Q: The target is a type II toxin-antitoxin system VapC family toxin from Corynebacterium, and the binder is a minibinder of 65 residues.
Target sequence: MIIADTNVISEVMKPTPDKQVLQWWHRTTAETVAITAMTLSELHAGIMLLPDGHRRDSLAKALHTSLQNQVVIPFDAQAAFQFGVVVSRRRQLGKPISTVDAQIAATCRAYSATCATGNIKDFSDTGVTLLNPREE
Starting binder sequence: MIEDMTAEELFDRLQRALDADLPELEPIKGPLRFSLAYQREDYRETGDREAVVEFFEAVKEVLRQ

Predicted structure:
Amino acid sequence: MIIADTNVISEVMKPTPDKQVLQWWHRTTAETVAITAMTLSELHAGIMLLPDGHRRDSLAKALHTSLQNQVVIPFDAQAAFQFGVVVSRRRQLGKPISTVDAQIAATCRAYSATCATGNIKDFSDTGVTLLNPREE
Amino acid sequence: MIEDMTAEELFDRLQRALDADLPELEPIKGPLRFSLAYQREDYRETGDREAVVEFFEAVKEVLRQ
Repeated sequence: MIIADTNVISEVMKPTPDKQVLQWWHRTTAETVAITAMTLSELHAGIMLLPDGHRRDSLAKALHTSLQNQVVIPFDAQAAFQFGVVVSRRRQLGKPISTVDAQIAATCRAYSATCATGNIKDFSDTGVTLLNPREE
Repeated sequence: MIEDMTAEELFDRLQRALDADLPELEPIKGPLRFSLAYQREDYRETGDREAVVEFFEAVKEVLRQ
């Protein structure tokens, strides 16, 4: 299983996505690429912060439609017991990790999943196997 | 052929492909539905047909893989 971080799925959802990332997503097959509920909330919050109007409403509807067949992994108790491990490891190394990235990494640990990210440093030393779509 | 198509014709062609049950699109179908909506909204505000062409060409290139 591969879990894409927020930046990877955001890239393929742009109006002009990076071709290397789009090609990677296409050949990796949708059945094996998941996102977390944390990533979904970041995507949705980004749209809801847009001004009221046709654009915001259209993109909110499109997000819902685009994710109907997307595997979205909840942040469950199994992942919660990995969260403290991730945060503790990064703090001990003087490399604090954001709450959202720690929750993504914890979910990856709980499911023995590879994290696809363009920002390897954001997830280093979390005990998660990392993959950069731009280098594949 | 793409040179002769309006932005709306390009949007309609991609929308029909995404609405069809095409196995070659299935891996990227979800993200592409959003990208298409995003590009439509950008085009509504800018009229930038060239950006629409670039998006269509990017999708077409990926599908040749």
Where on the target does this binder sit?

A: Mostly along helices, on target residues Val12, Met13, Lys19, Leu22 to His26, Ile47, His54, Arg55, Ser58, Leu59, Ala62 and Leu63, plus loop residues such as Pro15. Every structure and every outcome discussed here is a computational estimate; none has been measured. The binder's helix 2 does most of the work. Its Phe34 fills a greasy pocket formed by Met13, Ile47, Leu59, Ala62 and Leu63. Ile28 and Pro31 lie against Trp25, Ser35 hydrogen-bonds to the backbone of residues 12 to 14, and Tyr38 and Gln39 cover Pro15. Glu41 hydrogen-bonds to His54 and Ser58, while Asp42 and Glu45 pair with Arg55. From helix 3, Glu61 pairs with Lys19, and Val62 and Leu63 meet His26.

Q: Start with p.Ile28Ala, p.Gly30Ala and p.Leu63Pro together. They would impair recognition of the target. True?

A: True, recognition is predicted to be impaired, and by a large margin, so the starting design stays the best. Ile28 packs on the target's Trp25 and His26, Leu63 also rests on His26, and Gly30 only grazes Ser66. With the edits, the model offers no pose worth trusting, so the new contacts can't be read. One likely factor is that alanine offers Trp25 less greasy surface than isoleucine, but the three edits can't be separated.

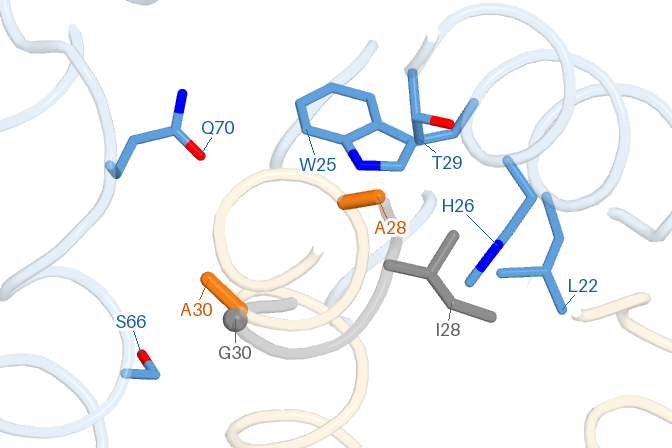
Close-up of p.Ile28Ala and p.Gly30Ala, with the old side chains in gray, the new ones in orange and target residues, including Trp25, His26 and Ser66, in blue. The close-ups each come from a single predicted structure, whose polar contacts are dashed; the discussion ignores those that don't recur across predictions.

Q: Quick sanity check on p.Pro27Tyr in helix 2: gain, loss, or wash?

A: Loss, by prediction, and a plain one. Pro27 makes a backbone hydrogen bond to the target's Trp25 and packs on Thr29. Tyr27 keeps no lasting contact, and the whole binder docks differently. The bulky ring may simply not fit where the compact proline sat. The starting design remains the best.

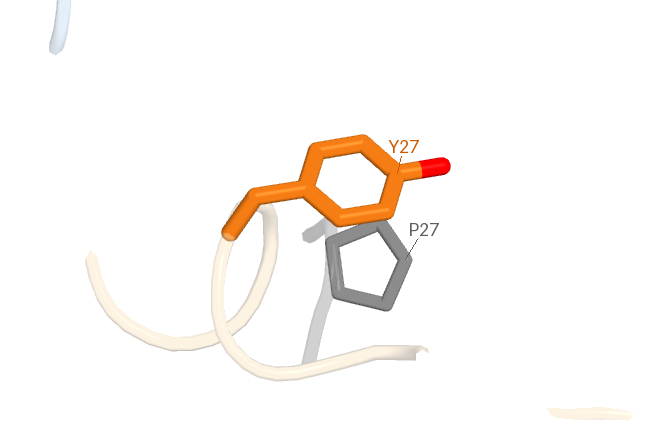
Close-up of p.Pro27Tyr, with the old binder laid onto the new pose and no target residue near enough to be drawn.

Q: Please excuse the basic question, but what do p.Ile28Leu, p.Glu41Arg and p.Val62Leu do to affinity for the target?

A: Together they are predicted to reduce it greatly, and the best design is unchanged. Glu41 hydrogen-bonds to the target's His54 and Ser58 and lies along Arg55 and Leu59; Val62, in helix 3, covers Leu22, Gln23 and His26. No reliable pose emerges for the variant. Arg41 would put a positive charge beside the target's Arg55, which probably hurts, though the two leucine edits may contribute.

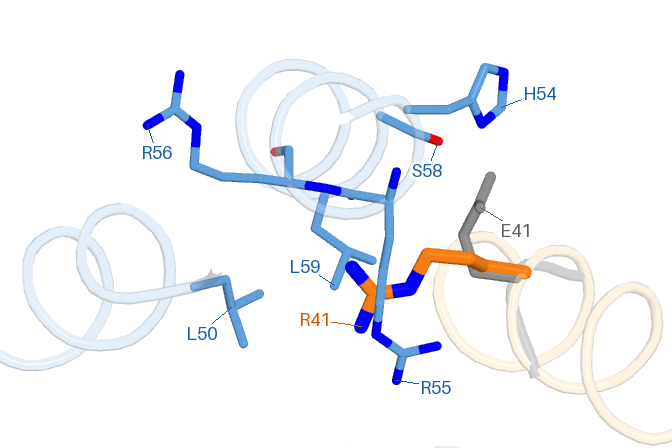
Close-up of p.Glu41Arg, with the variant laid onto the earlier design's pose near target residues His54, Arg55, Ser58 and Leu59.

Q: Would a variant with p.Ile28Pro, p.Gln39Ser, p.Glu41Lys and p.Leu63Glu outcompete the best design so far?

A: No, plausibly it would lose, with a large predicted drop. The starting design still leads. Before the edits, Ile28 covers Trp25 and His26, the side chain of Gln39 hydrogen-bonds to the backbone of Pro15, Glu41 holds His54 and Ser58, and Leu63 touches His26. Afterwards the model can't place the binder with any confidence. Lysine at 41 again sets positive charge near Arg55, a probable handicap, but four simultaneous edits leave the blame shared.

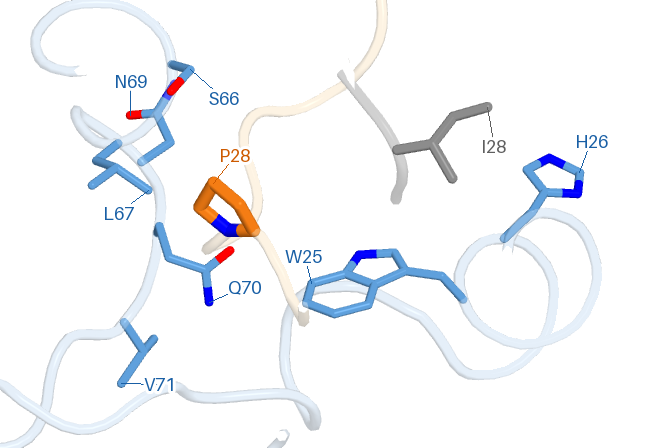
Close-up of p.Ile28Pro, with the variant laid onto the earlier design's pose near target residues Trp25, His26 and Ser66.

Q: Should I prioritize p.Ile28Val, on its own, when choosing which binders to make?

A: No particular reason; binding is predicted to be essentially unchanged, and the starting design is kept. Val28 still packs on Trp25 and His26, as Ile28 did. Elsewhere, Gln39 loses its hydrogen bond to the backbone of Pro15. Valine is only slightly smaller and just as greasy, which likely explains why it is tolerated.

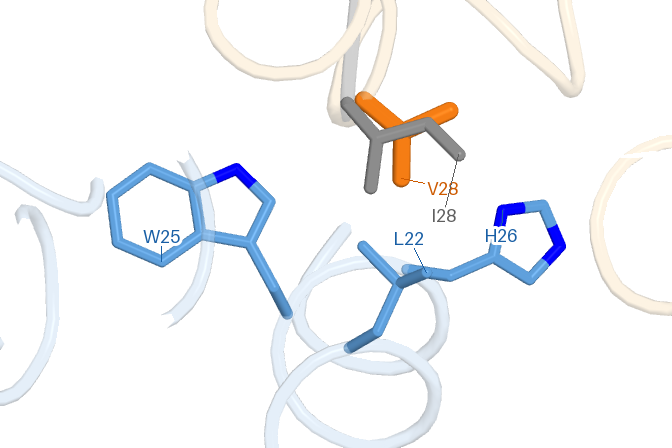
Close-up of p.Ile28Val beside target residues Leu22, Trp25 and His26.

Q: Classify the effect of p.Phe34Tyr on binding to the target as increased, decreased, or unchanged.

A: Decreased, with a large predicted fall from a single edit. Phe34 is the side chain buried among the target's Met13, Ile47, Leu59, Ala62 and Leu63. With tyrosine there, no dependable pose is found. The likely reason is that tyrosine brings a polar hydroxyl into a pocket lined with greasy side chains. The starting design carries on as the best.

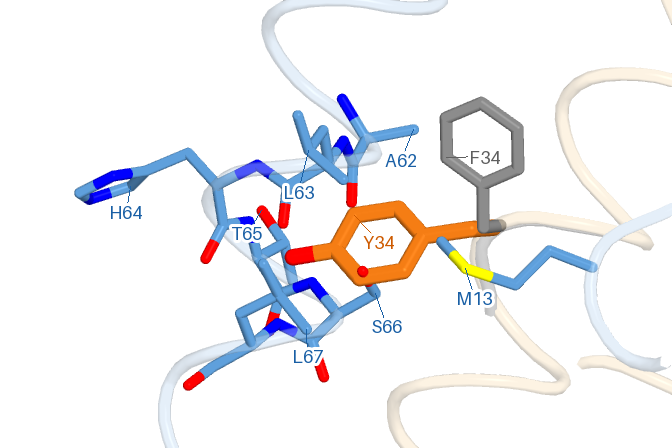
Close-up of p.Phe34Tyr, with the variant laid onto the earlier design's pose near target residues Met13, Ala62 and Leu63.

Q: p.Met1Ser, in the loop at the start of the chain, would impair recognition of the target. True?

A: Not true; recognition is predicted to improve, plainly. Neither Met1 nor Ser1 has a lasting contact with the target, so the interface offers no explanation. The edit is carried forward, and the best design so far now has Ser1.

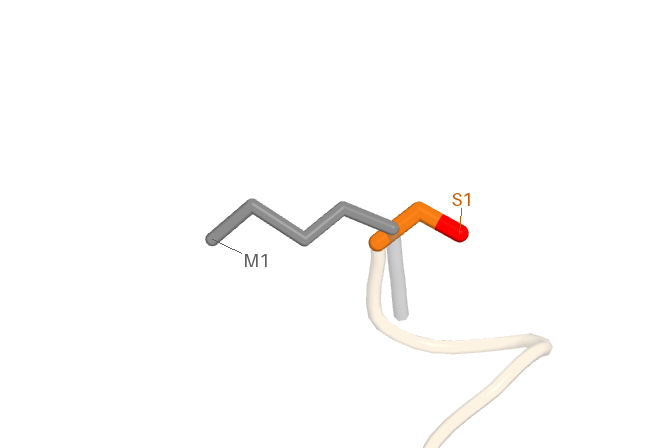
Close-up of p.Met1Ser, with no target residue near enough to be drawn.

Q: Quick sanity check on p.Ser35Phe, p.Tyr38Trp, p.Arg44Asp and p.Phe55Tyr: gain, loss, or wash?

A: Loss, and a large one by prediction; the Ser1 design stays in front. In it, Ser35 hydrogen-bonds through its side chain to the backbone of Val12, Met13 and Lys14. Tyr38 spreads over Lys14, Pro15, Arg55 and Leu59, Arg44 packs on His54, and Phe55 in helix 3 just brushes Pro15. The variant has no credible pose. Phenylalanine can't replace serine's side-chain hydrogen bonds, a plausible part of the loss, but the edits were made as a group.

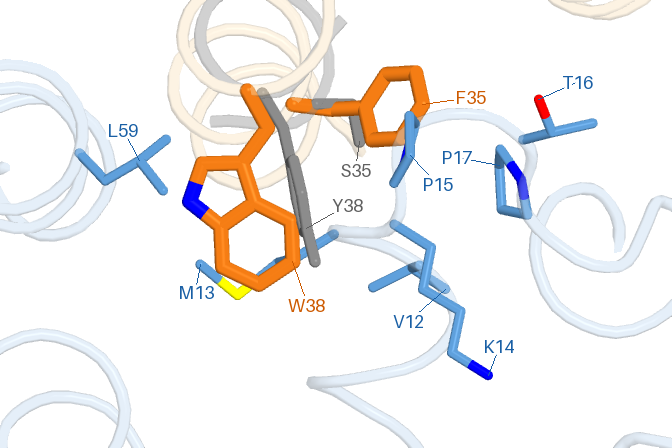
Close-up of p.Tyr38Trp and p.Ser35Phe, with the variant laid onto the earlier design's pose near target residues Val12, Met13, Lys14 and Pro15.

Q: Please excuse the basic question, but what does p.Glu26Arg do to affinity for the target?

A: It leaves it alone, as far as the predictions can tell. Position 26 is in helix 2 but has no lasting target contact with either side chain, which fits the flat result even though the charge is reversed. The one change is elsewhere, where the binder's Arg33 now packs on Ser66. The edit is not kept.

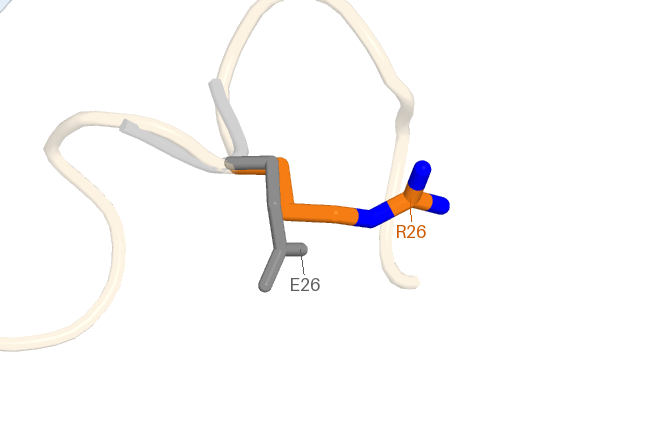
Close-up of p.Glu26Arg, with no target residue near enough to be drawn.

Q: Would a variant with p.Ser1Met, p.Asp42Ala and p.Phe55Tyr outcompete the best design so far?

A: No, plausibly it would lose, and heavily, so Ser1 stays. Asp42 forms a salt bridge with the target's Arg55; Ala42 touches nothing. Tyr55 does pack on Pro15, which Phe55 only brushed. Meanwhile Ser35 gives up its hydrogen bonds to the backbone of residues 12 to 14 and merely packs on Met13. Losing the negative charge opposite Arg55 probably costs something, but restoring Met1 also undoes an earlier gain, so the cause isn't isolated.

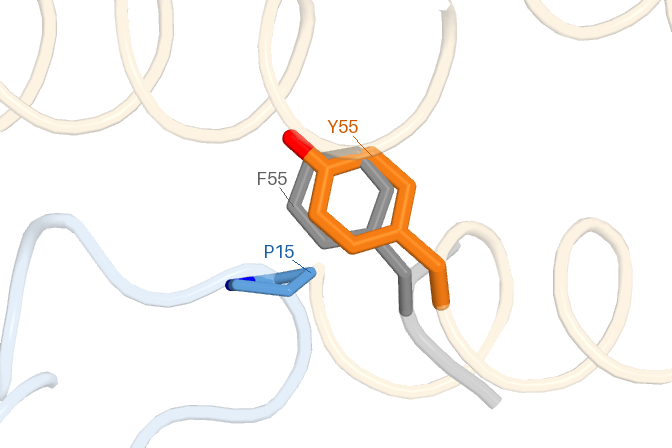
Close-up of p.Phe55Tyr beside target residue Pro15.

Q: Should I prioritize p.Gly30Asn, p.Phe34Met and p.Arg44Ser when choosing which binders to make?

A: No, deprioritize them; binding is predicted to fall sharply, and the best design doesn't change. The binder moves to a different pose. Asn30 hydrogen-bonds to the target's Glu42, and Met34 lands on Ser10, Leu43, Gly46 and Ile47, keeping only Ile47 from the pocket Phe34 filled. Ser44 loses the packing Arg44 had on His54. Methionine lacks phenylalanine's flat ring and may anchor the pocket less well, though the other edits could matter too.

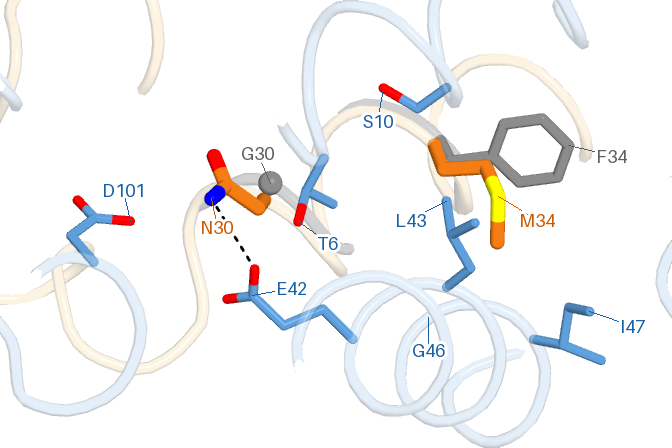
Close-up of p.Phe34Met and p.Gly30Asn, with the old binder laid onto the new pose near target residues Ser10, Glu42, Leu43 and Ile47.

Q: Classify the effect of p.Phe34Leu, p.Tyr38Phe, p.Gln39Phe and p.Glu61Leu on binding to the target as increased, decreased, or unchanged.

A: Decreased, again by a large predicted margin, leaving the Ser1 design in place. The edits touch the pocket at Phe34, the cover over Pro15 from Tyr38 and Gln39, and helix 3's Glu61, which pairs with Lys19. No pose can be relied on for the variant. Leucine at 61 has no charge to offer Lys19, a likely cost, but nothing here separates it from the other three.

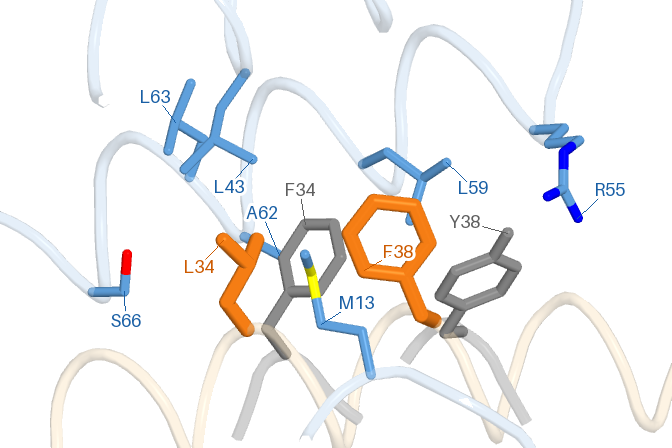
Close-up of p.Phe34Leu and p.Tyr38Phe near target residues Met13, Arg55, Leu59, Ala62 and Leu63.

Q: p.Glu24Ala, p.Gln39Met and p.Phe55Tyr together would impair recognition of the target. True?

A: Not true; recognition is predicted to improve, plainly. Residue 24 keeps its hydrogen bond to His26, since the binder's backbone makes it. Met39 gives up Gln39's hydrogen bond to the backbone of Pro15 but still packs there, and Tyr55 now packs on Pro15 too. In exchange, Ile28 loses contact with Leu22 and Trp25, and Pro31 moves from Trp25 to Met13. Greasy and aromatic side chains suit a proline surface, which may help, though no single edit can claim the gain. All three join Ser1 in the best design.

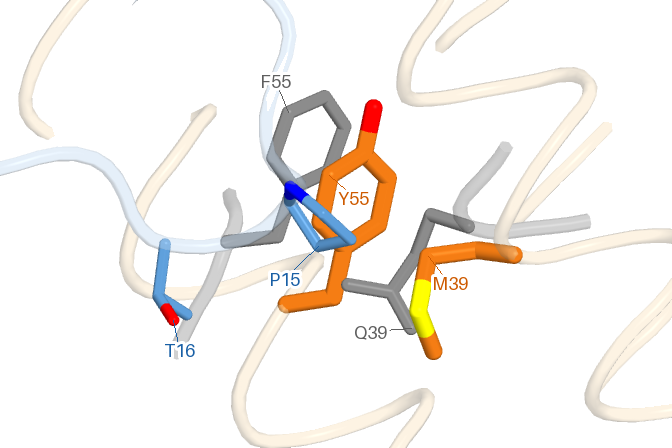
Close-up of p.Gln39Met and p.Phe55Tyr near target residues Pro15 and Thr16.

Q: Quick sanity check on p.Phe34Val, p.Asp42Tyr and p.Tyr55Gly: gain, loss, or wash?

A: Loss, a large one by prediction, and none of the three is kept. Val34 reaches only Met13 and Leu63 of the five pocket residues. Tyr42 turns to Pro15, where Asp42 had been lightly touching Arg55, and Gly55 scarcely meets Pro15. The pose shifts, and Pro27 loses its packing on His26 and Thr29. Valine is probably too small to fill the pocket, but the other edits may share the damage.

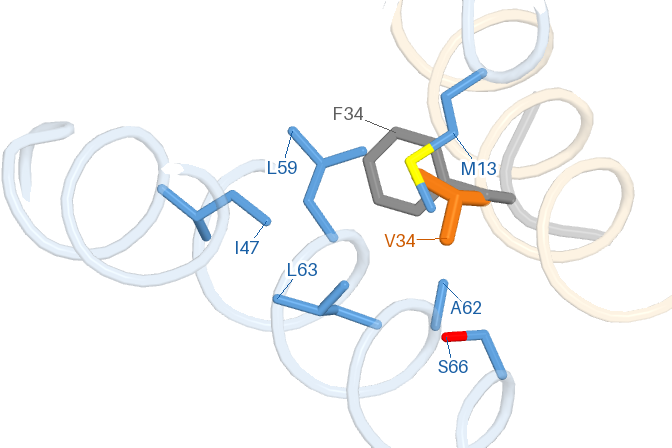
Close-up of p.Phe34Val near target residues Met13, Ile47, Leu59, Ala62 and Leu63.

Q: Please excuse the basic question, but what do p.Tyr38Leu, p.Glu41Lys, p.Asp42Asn and p.Glu61Asp do to affinity for the target?

A: They are predicted to reduce it greatly, so the best design stands. The binder docks in another way. Leu38 leaves Pro15 for Trp25, Ser66, Leu67 and Gln70. Lys41 abandons His54, Arg55 and Ser58 and hydrogen-bonds at Trp25 and Thr28 instead. Asn42 bonds to the backbone of Ser66, and Asp61 ends up near His54 and Ser58. Swapping Glu41's negative charge for a positive one likely disfavors the old position by Arg55, though four edits changed at once. New hydrogen bonds evidently don't guarantee a better prediction.

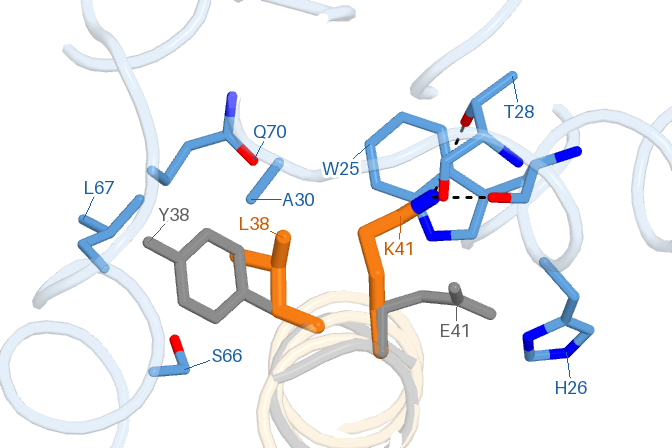
Close-up of p.Glu41Lys and p.Tyr38Leu, with the old binder laid onto the new pose near target residues Trp25, Thr28, Ala30 and Ser66.

Q: Would a variant with p.Pro27Lys, p.Arg33Thr, p.Tyr38Ala and p.Glu54Arg outcompete the best design so far?

A: Yes, plausibly it would, with a plain predicted gain. Lys27 keeps the backbone hydrogen bond to Trp25 and the packing on His26, and its side chain adds hydrogen bonds to the backbone of Thr28 and Ala30. Thr33 packs on Thr65 and Ser66, where Arg33 made only slight contact. Ala38 still touches Pro15, and Arg54 meets nothing. Ile28 and Pro31 regain Trp25, while Ala24 loses its backbone hydrogen bond to His26. Lysine's long polar side chain may be helping, but the gain belongs to the group. All four edits are carried forward.

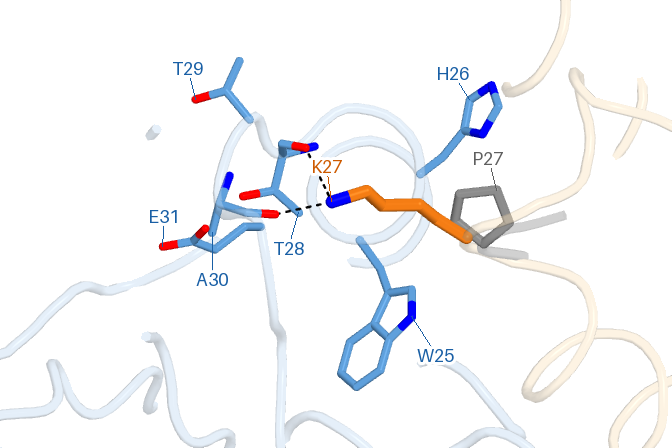
Close-up of p.Pro27Lys near target residues Trp25, His26, Thr28 and Ala30.

Q: Should I prioritize p.Ala17Val, p.Lys27Pro, p.Ile28Val and p.Ala58Val when choosing which binders to make?

A: No particular reason; binding is predicted to be about the same, and the best design is kept as it is. Pro27 gives up the lysine side chain's hydrogen bonds but packs on Thr29 again. Val28 holds His26 without Trp25, Val58 packs on Lys19, and Val17, in helix 1, touches nothing. Backbone hydrogen bonds from Ala24 and Val62 to His26 appear, while Leu63 lets go of it. These gains and losses may roughly cancel.

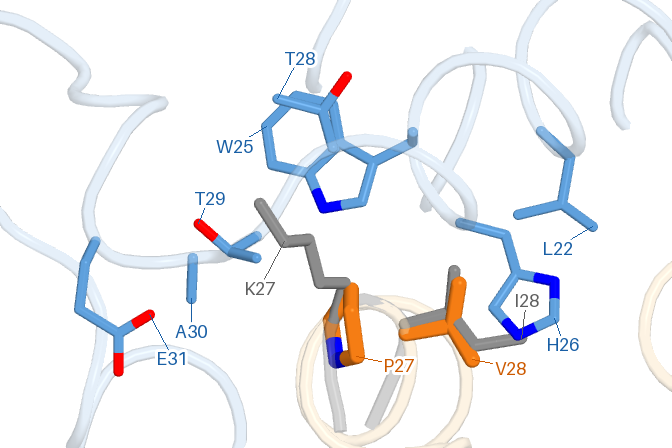
Close-up of p.Lys27Pro and p.Ile28Val near target residues Trp25, His26, Thr28, Thr29 and Ala30.

Q: Which design finishes as the best, and how does it differ from the start?

A: It is the one that gained Lys27, and it is predicted to be far better than the starting design, with a confident modelled interface. Its differences are p.Met1Ser, p.Glu24Ala, p.Pro27Lys, p.Arg33Thr, p.Tyr38Ala, p.Gln39Met, p.Glu54Arg and p.Phe55Tyr.
Final binder sequence: SIEDMTAEELFDRLQRALDADLPALEKIKGPLTFSLAAMREDYRETGDREAVVRYFEAVKEVLRQ

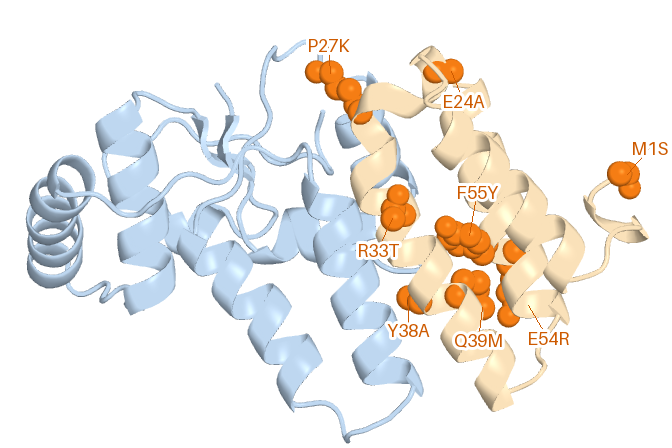
The whole final complex, with the target in pale blue, the binder in pale orange and the side chains that differ from the start as orange spheres.

Q: So what does this target want from a binder?

A: The predictions favor a phenylalanine at 34 above all. Tyrosine alone is costly there, and methionine, leucine and valine all appear in designs that fall sharply, though never alone. Beside it, position 28 wants a medium-sized greasy side chain against Trp25 and His26: isoleucine or valine serves, while alanine, leucine and proline occur only in losing groups.

Facing His54, Arg55 and Ser58, the predictions favor keeping Glu41 and Asp42. Every group with a positive residue at 41, or with Asp42 replaced, does much worse, although other edits always came along. Glu61 near Lys19 deserves similar, equally tentative, caution.

Over Pro15 there is more freedom. Met39, Tyr55 and even the small Ala38 sit in the best design, yet Tyr55 also appears in losing groups, so it is no remedy by itself. Position 27 accepts proline or lysine but not tyrosine. Away from the contacts, Glu26 can change without predicted cost, while Met1Ser helps for reasons the interface doesn't show. What to avoid, then, is a polar group in the Phe34 pocket, positive charge beside Arg55, and trust in new contacts that come only with a changed pose.